# Shaping a minibinder for cellular retinoic acid-binding protein 1

A phenylalanine on a loop marks this site on cellular retinoic acid-binding protein 1. Beside it, a helix offers a leucine and an isoleucine, while lysines and arginines line the edges. A 93-residue minibinder meets this surface mainly through its first two helices. All structures and effects on binding described here come from a computational model, with nothing measured.

Target sequence: MPASLSGKWEMISNVNFDNYMIALGISASLRKIAAKLTLKKKIERQEDQFIVKTTSTFRNYTVTFKVGQEFNEFTKGLDNRHLKSLVRWEGNKLICEQTGEKKNRGWAHWIEDDKLHLELFCEGQVCKQVYKNVSKTREEE

Starting binder: MTKKEEREEARAEAKREYKQASKLLVERYRSAKGAAGKRSVQATALFLLSGIASNYEKGEPVLKPSDMAPHIAKMKEVLGIKRLSKFQRALMQ

Predicted complex (target, then binder):
Amino acid sequence: MPASLSGKWEMISNVNFDNYMIALGISASLRKIAAKLTLKKKIERQEDQFIVKTTSTFRNYTVTFKVGQEFNEFTKGLDNRHLKSLVRWEGNKLICEQTGEKKNRGWAHWIEDDKLHLELFCEGQVCKQVYKNVSKTREEE
Amino acid sequence: MTKKEEREEARAEAKREYKQASKLLVERYRSAKGAAGKRSVQATALFLLSGIASNYEKGEPVLKPSDMAPHIAKMKEVLGIKRLSKFQRALMQ
Repeated sequence: MPASLSGKWEMISNVNFDNYMIALGISASLRKIAAKLTLKKKIERQEDQFIVKTTSTFRNYTVTFKVGQEFNEFTKGLDNRHLKSLVRWEGNKLICEQTGEKKNRGWAHWIEDDKLHLELFCEGQVCKQVYKNVSKTREEE
Repeated sequence: MTKKEEREEARAEAKREYKQASKLLVERYRSAKGAAGKRSVQATALFLLSGIASNYEKGEPVLKPSDMAPHIAKMKEVLGIKRLSKFQRALMQ
């Protein structure tokens, strides 16, 4: 089995996010605000089912899926699009194809050097994000 | 880091982000040309207001009402009082 993606994660880099947002049709004012946010992720896994929660000061987004099972996704509060989404393992990467209005939309999550890497794809744009694990901090409570 | 220290850092981060966002919002509203430009900024203001709901959804709000009030007041300038919810108006108290 590929490395576990589970845990709490905090963004430490975000490259080409503006162009990815442009491809999604996000307004200039909102892109300027979003570009300055630190995104956080909480990923929970039970066998082949995942709950992926992305949080920021202004918006939370949660997606739940079972690997290998196509599901309907609505990107509520992001770009507000209906997608047919399918998640698969490809090597050590958890890959999602998001089929809808925008071409070549999807993402890839994987672990490399104890960091969570995320690539977001839309119409030729690739946004590259890296997250550090912050799960240990909860244990010190 | 302790749980208390984590919450304080999260609060400080959120305060900075709201301050930056609400300042940018007002600046763009005041400089916007035409009704279409102002409507675009208003849509962004509605997006920022959704963050207030997000702050309270988990039952563990990061920001206090006093932290939110100045930013809601700026959004009132952009949207007008009638476009704020009863809950949002109460937070300005």

Each variant changes the binder and is compared with the current lead, which is initially the starting design.

Variant 1. What is the call on L48P: keep, cut, or indifferent? Prediction: cut; binding worsens sharply. Leu48, in binder helix 2, rests against the target's Ile33 and Phe58. With proline, the binder cannot be placed reliably, probably because proline lacks the backbone hydrogen that a helix needs.

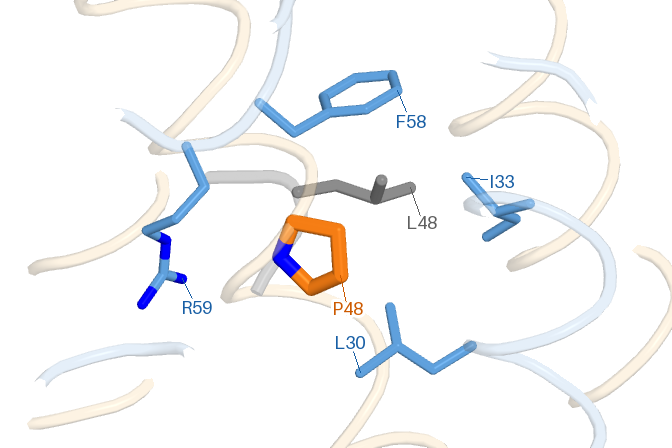
L48P overlaid on the earlier pose near target Leu30, Ile33, Phe58 and Arg59, with the old side chain gray, the new one orange and target residues blue. Only one of the repeated predictions is pictured each time, with dashes for its possible hydrogen bonds; a bond that most other predictions lack is treated as absent in the text.

Variant 2. Is L24S likely to reinforce the interaction? Prediction: no, it is likely to undermine it severely. Leu24, in binder helix 1, lies against the target's Lys32 and Ile33, and the serine version has no dependable bound arrangement. A small, uncharged side chain may neither cover this patch nor attract its lysines.

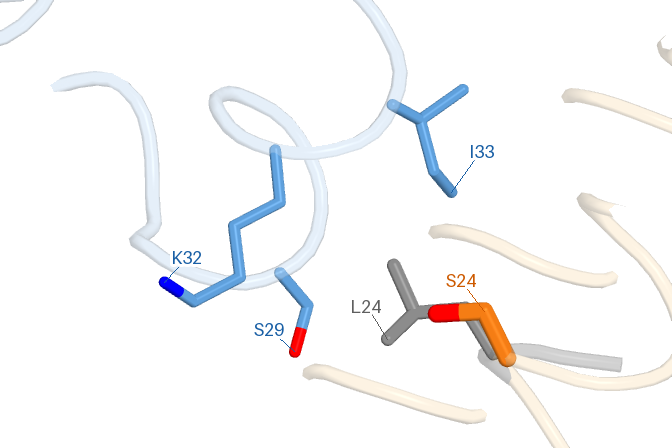
L24S overlaid on the earlier pose, beside target Ser29, Lys32 and Ile33.

Variant 3. Does R28M make a better or a worse binder? Prediction: a better binder, and it becomes the current lead. Arg28, in binder helix 1, hydrogen-bonds to target Ser29 but brings its positive charge close to target Lys32. Methionine gives up that bond, still touches both residues and reaches target Ile33. Elsewhere, binder Thr44 gains a hydrogen bond to Ser29 and binder Ile52 meets target Phe58, though some packing against target Thr57 goes. Relief of charge repulsion is the likeliest explanation.

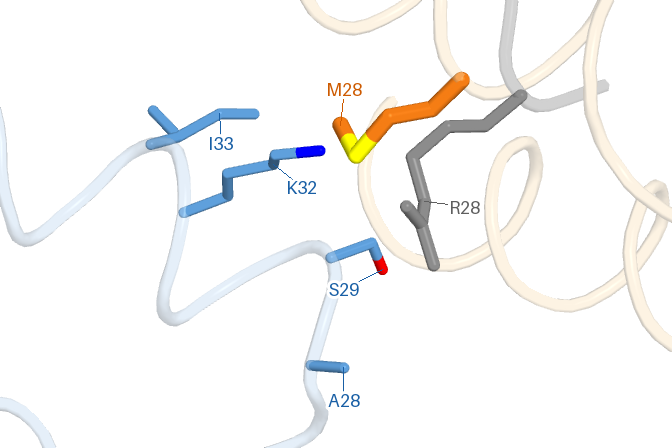
R28M beside target Ser29, Lys32 and Ile33.

Variant 4. Keep, cut, or indifferent for L48W? Prediction: cut; binding worsens. Tryptophan retains leucine's contacts with target Ile33 and Phe58 and extends to target Leu37. However, the binder's Tyr18, Ala21 and Ile52 all lose their packing against Phe58, suggesting that the large ring crowds its neighbours out.

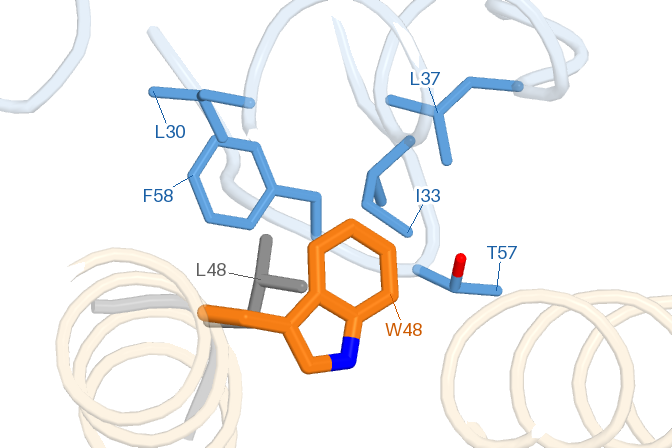
L48W among target Leu30, Ile33, Leu37 and Phe58.

Variant 5. Should we expect E6H to strengthen the interaction? Prediction: no, it is likely left as is. Glu6, early in binder helix 1, only grazes target Lys8, and histidine finds no lasting partner. Little seems to be at stake here.

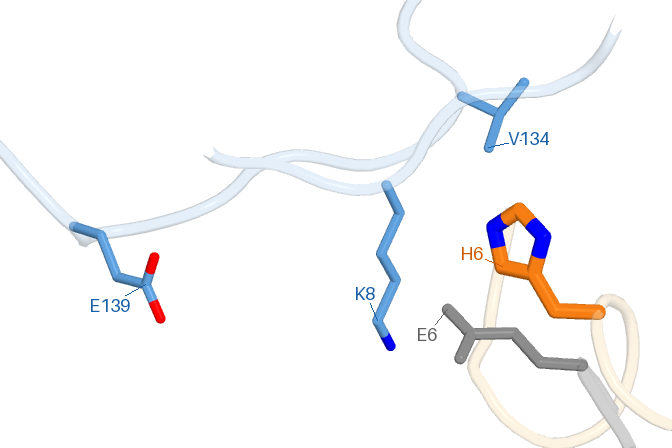
E6H with target Lys8, Val134 and Glu139.

Variant 6. Is the binder better or worse with Y18F/S54E? Prediction: better, and both changes join R28M in the current lead. In binder helix 1, residue 18 sheds its hydroxyl and stays against target Phe58. In helix 2, Ser54 has no regular partner, whereas glutamate forms salt bridges with target Arg59 and Lys76. Both suit their surroundings chemically, but this variant cannot divide the credit.

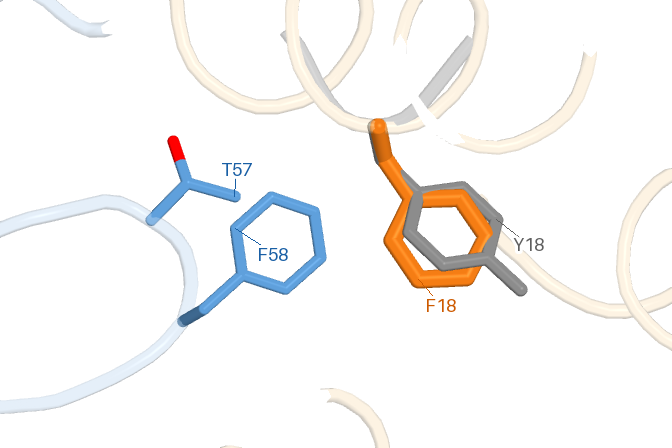
Y18F beside target Thr57 and Phe58.

Variant 7. How would you call F18Y/L24Y: keep, cut, or indifferent? Prediction: cut; binding weakens. The binder's restored Tyr18 still meets target Phe58. Its Tyr24 keeps leucine's contact with target Ile33 but touches target Lys32 in place of Lys36. The returning hydroxyl, the extra bulk at 24, or both could be responsible.

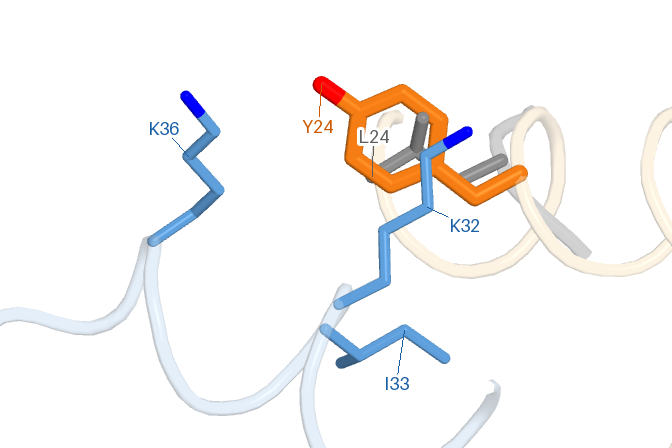
L24Y beside target Lys32, Ile33 and Lys36.

Variant 8. Is the interaction likely to be reinforced by Q20D? Prediction: no, it likely stays about the same. Gln20, in binder helix 1, leans on target Lys36. The shorter aspartate makes no stable contact despite its complementary charge, so that packing appears dispensable.

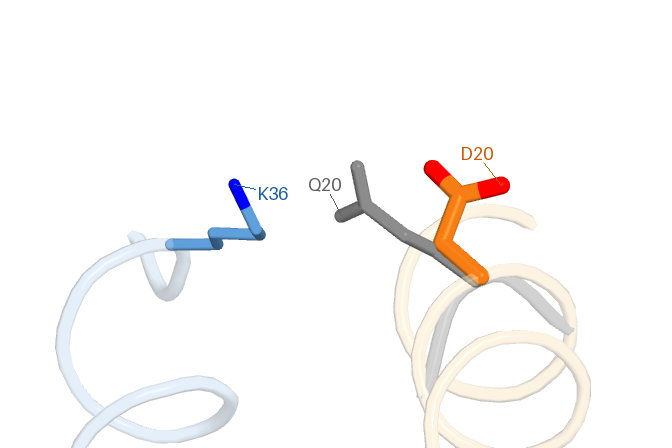
Q20D with target Lys36.

Variant 9. Does M28L/E54Y give a better or a worse binder? Prediction: neither; it stays comparable. Binder Leu28 keeps methionine's contacts with target Ser29 and Lys32 but misses Ile33. Binder Tyr54 replaces the salt bridges to target Arg59 and Lys76 with packing, while neighbouring Asn55 gains a hydrogen bond to the backbone of target Asn60. The gains may offset the losses.

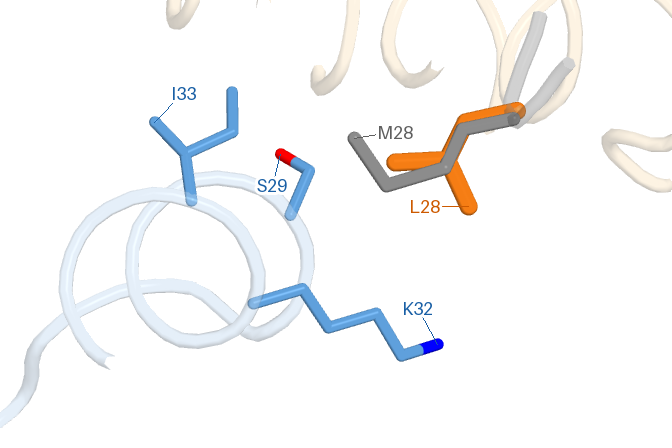
M28L beside target Ser29, Lys32 and Ile33.

Variant 10. Keep, cut, or indifferent for L24D/S66A? Prediction: indifferent; binding is flat. Binder Asp24 still touches target Ile33 and turns leucine's packing against target Lys36 into a salt bridge, which may compensate in a way serine cannot. Residue 66, in binder helix 3, has no persistent target contact in either form.

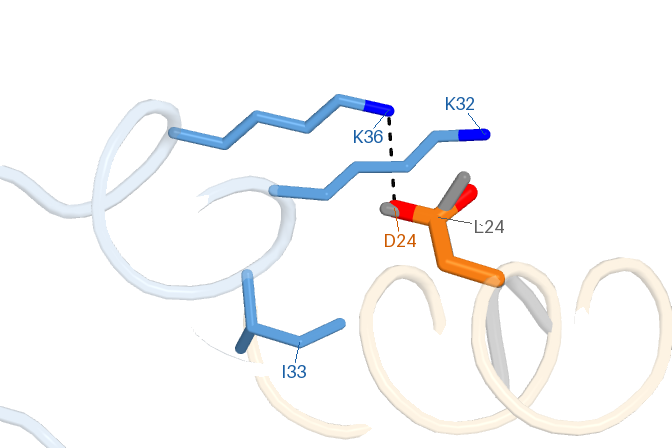
L24D beside target Lys32, Ile33 and Lys36.

Variant 11. Is I52F likely to reinforce the interaction? Prediction: no, it likely undermines it. Ile52, in binder helix 2, holds target Phe58 through side-chain packing and a hydrogen bond between backbones. Phenylalanine preserves the bond but lies against target Thr57 instead, and binder Ala14 loses touch with that threonine. The ring seems a poorer fit beside Phe58.

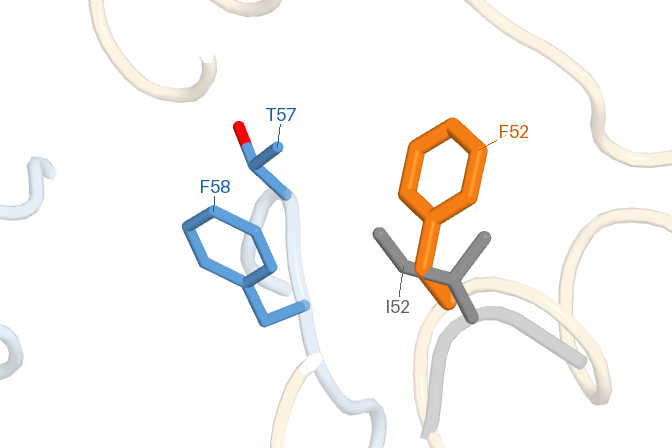
I52F beside target Thr57 and Phe58.

Variant 12. Would F18I/Q20F make this binder better or worse? Prediction: a worse binder. Binder residues 18 and 20 keep their respective target partners, Phe58 and Lys36. Nearby, binder Leu24 shifts from target Lys36 to Lys32, and binder Met28 leaves target Ile33. Packing along helix 1 may be disturbed, though neither change can be singled out.

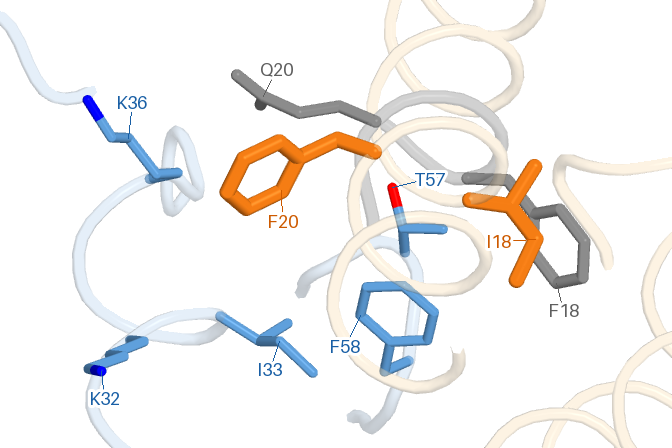
F18I/Q20F with target Lys32, Ile33, Lys36, Thr57 and Phe58.

Variant 13. What is the call on E60D: keep, cut, or indifferent? Prediction: indifferent; binding holds level. This binder loop residue forms a salt bridge with target Lys53 as either glutamate or aspartate. The loop can presumably accommodate the shorter reach.

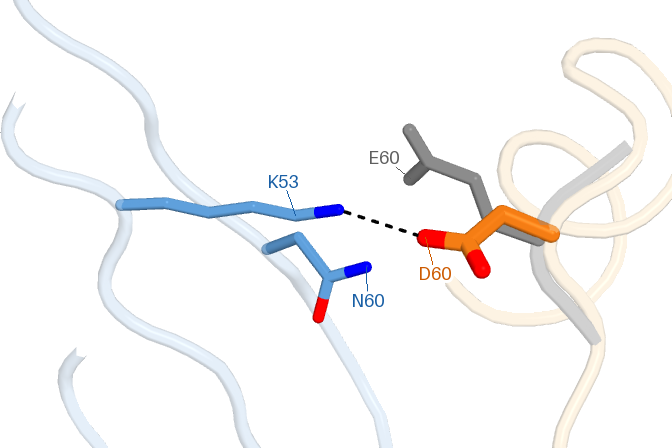
E60D with target Lys53 and Asn60.

Variant 14. Should we expect L48Y/E54Y to strengthen the interaction? Prediction: no, it is likely much weaker. Binder Tyr48 keeps target Ile33 and Phe58 but loses Leu30, and the binder's Phe18 and Ala21 come away from Phe58. Binder Tyr54 gives up the salt bridges and merely brushes target Lys76. The resemblance to L48W suggests crowding at 48, although E54Y may contribute.

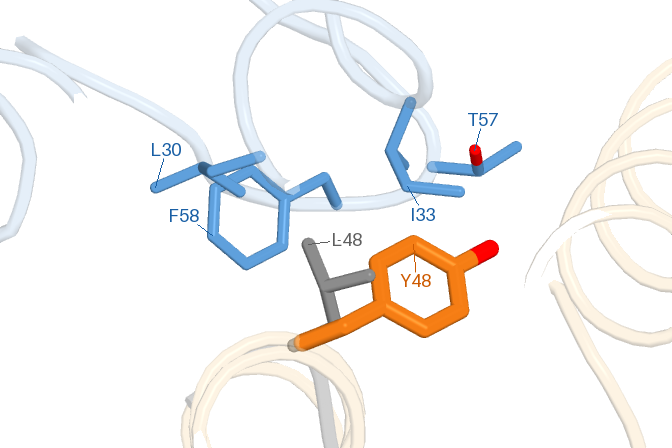
L48Y among target Leu30, Ile33, Thr57 and Phe58.

Variant 15. Is the binder better or worse with L48Q? Prediction: neither; it remains comparable. Glutamine retains leucine's contacts with target Leu30 and Phe58 while losing Ile33. It is polar but close to leucine in size, so fit may matter more here than a strictly nonpolar surface.

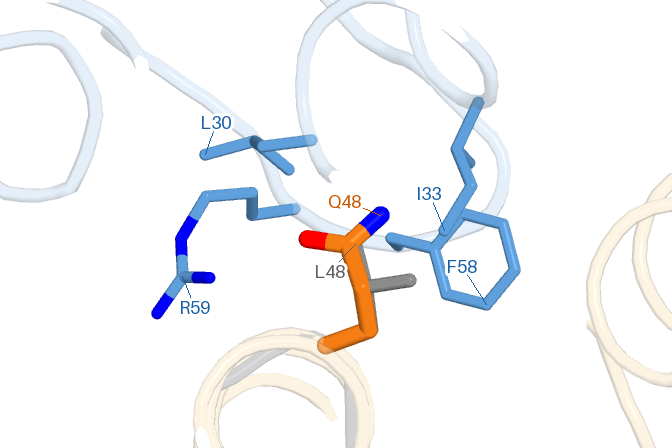
L48Q among target Leu30, Ile33, Phe58 and Arg59.

Variant 16. How would you call A14E/T44F: keep, cut, or indifferent? Prediction: cut; binding worsens greatly. In binder helix 1, Ala14 sits against target Thr57, whereas Glu14 pairs with target Lys40, and binder Glu13 loses its own salt bridge to that lysine. In helix 2, Phe44 adds contact with target Ile33 but forfeits threonine's hydrogen bond to target Ser29. Either enlargement could upset the fit.

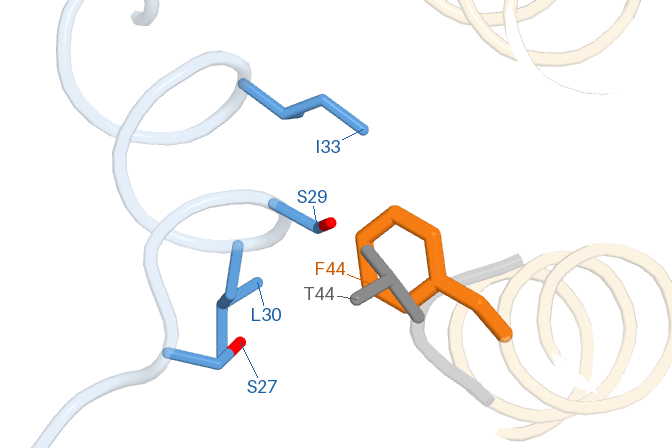
T44F beside target Ser27, Ser29, Leu30 and Ile33.

Variant 17. Is the interaction likely to be reinforced by I52E? Prediction: no, it is likely weakened. Glutamate still touches target Phe58, but the backbone hydrogen bond disappears. A charged side chain probably suits this aromatic neighbour less well than isoleucine does.

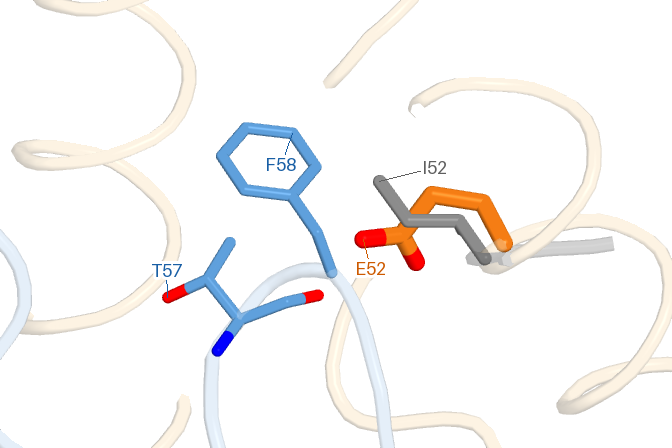
I52E beside target Thr57 and Phe58.

Variant 18. Does M28Q make a better or a worse binder? Prediction: neither; the two are comparable. Glutamine loses methionine's packing against target Lys32 and Ile33 but hydrogen-bonds to the side chain and backbone of target Ser29. This fits the idea that the main benefit at binder position 28 comes from removing the positive charge.

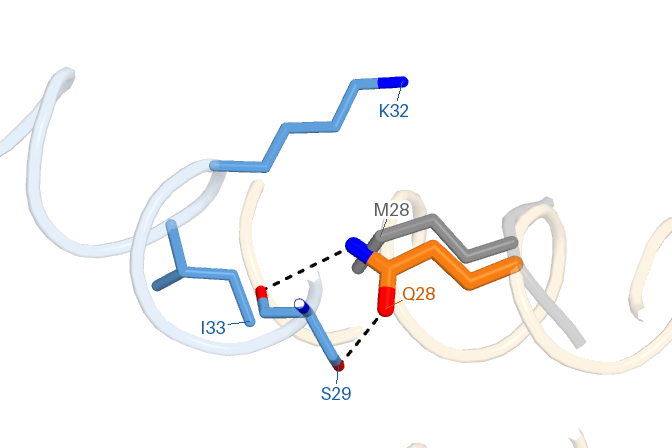
M28Q beside target Ser29, Lys32 and Ile33.

The best design overall is variant 6, which carries Y18F/R28M/S54E. It is predicted to bind far better than the start, with a confidently modelled interface.

Final binder: MTKKEEREEARAEAKREFKQASKLLVEMYRSAKGAAGKRSVQATALFLLSGIAENYEKGEPVLKPSDMAPHIAKMKEVLGIKRLSKFQRALMQ

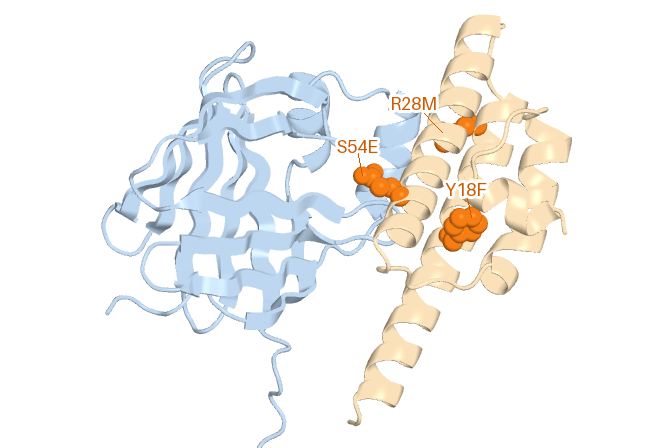
The whole final complex, with the target pale blue, the binder pale orange and side chains that differ from the start as orange spheres.

What does this target want? The predictions favor a close fit around its Phe58, Leu30 and Ile33, supplied by the binder's Phe18, Ala21, Phe47, Leu48 and Ile52. Binder position 48 suits a medium side chain, leucine or glutamine, and position 52 prefers isoleucine to phenylalanine or glutamate. Phenylalanine looks preferable at 18, though that evidence comes only from paired changes.

Along the target's positive rim, the predictions favor an uncharged residue at binder position 28 and leucine or aspartate at 24. Acidic residues at binder positions 13, 54 and 60 supply salt bridges, although those at 54 appear replaceable in at least one setting. The choices to avoid are proline or a large ring at 48, serine at 24, arginine at 28 and the combination A14E/T44F.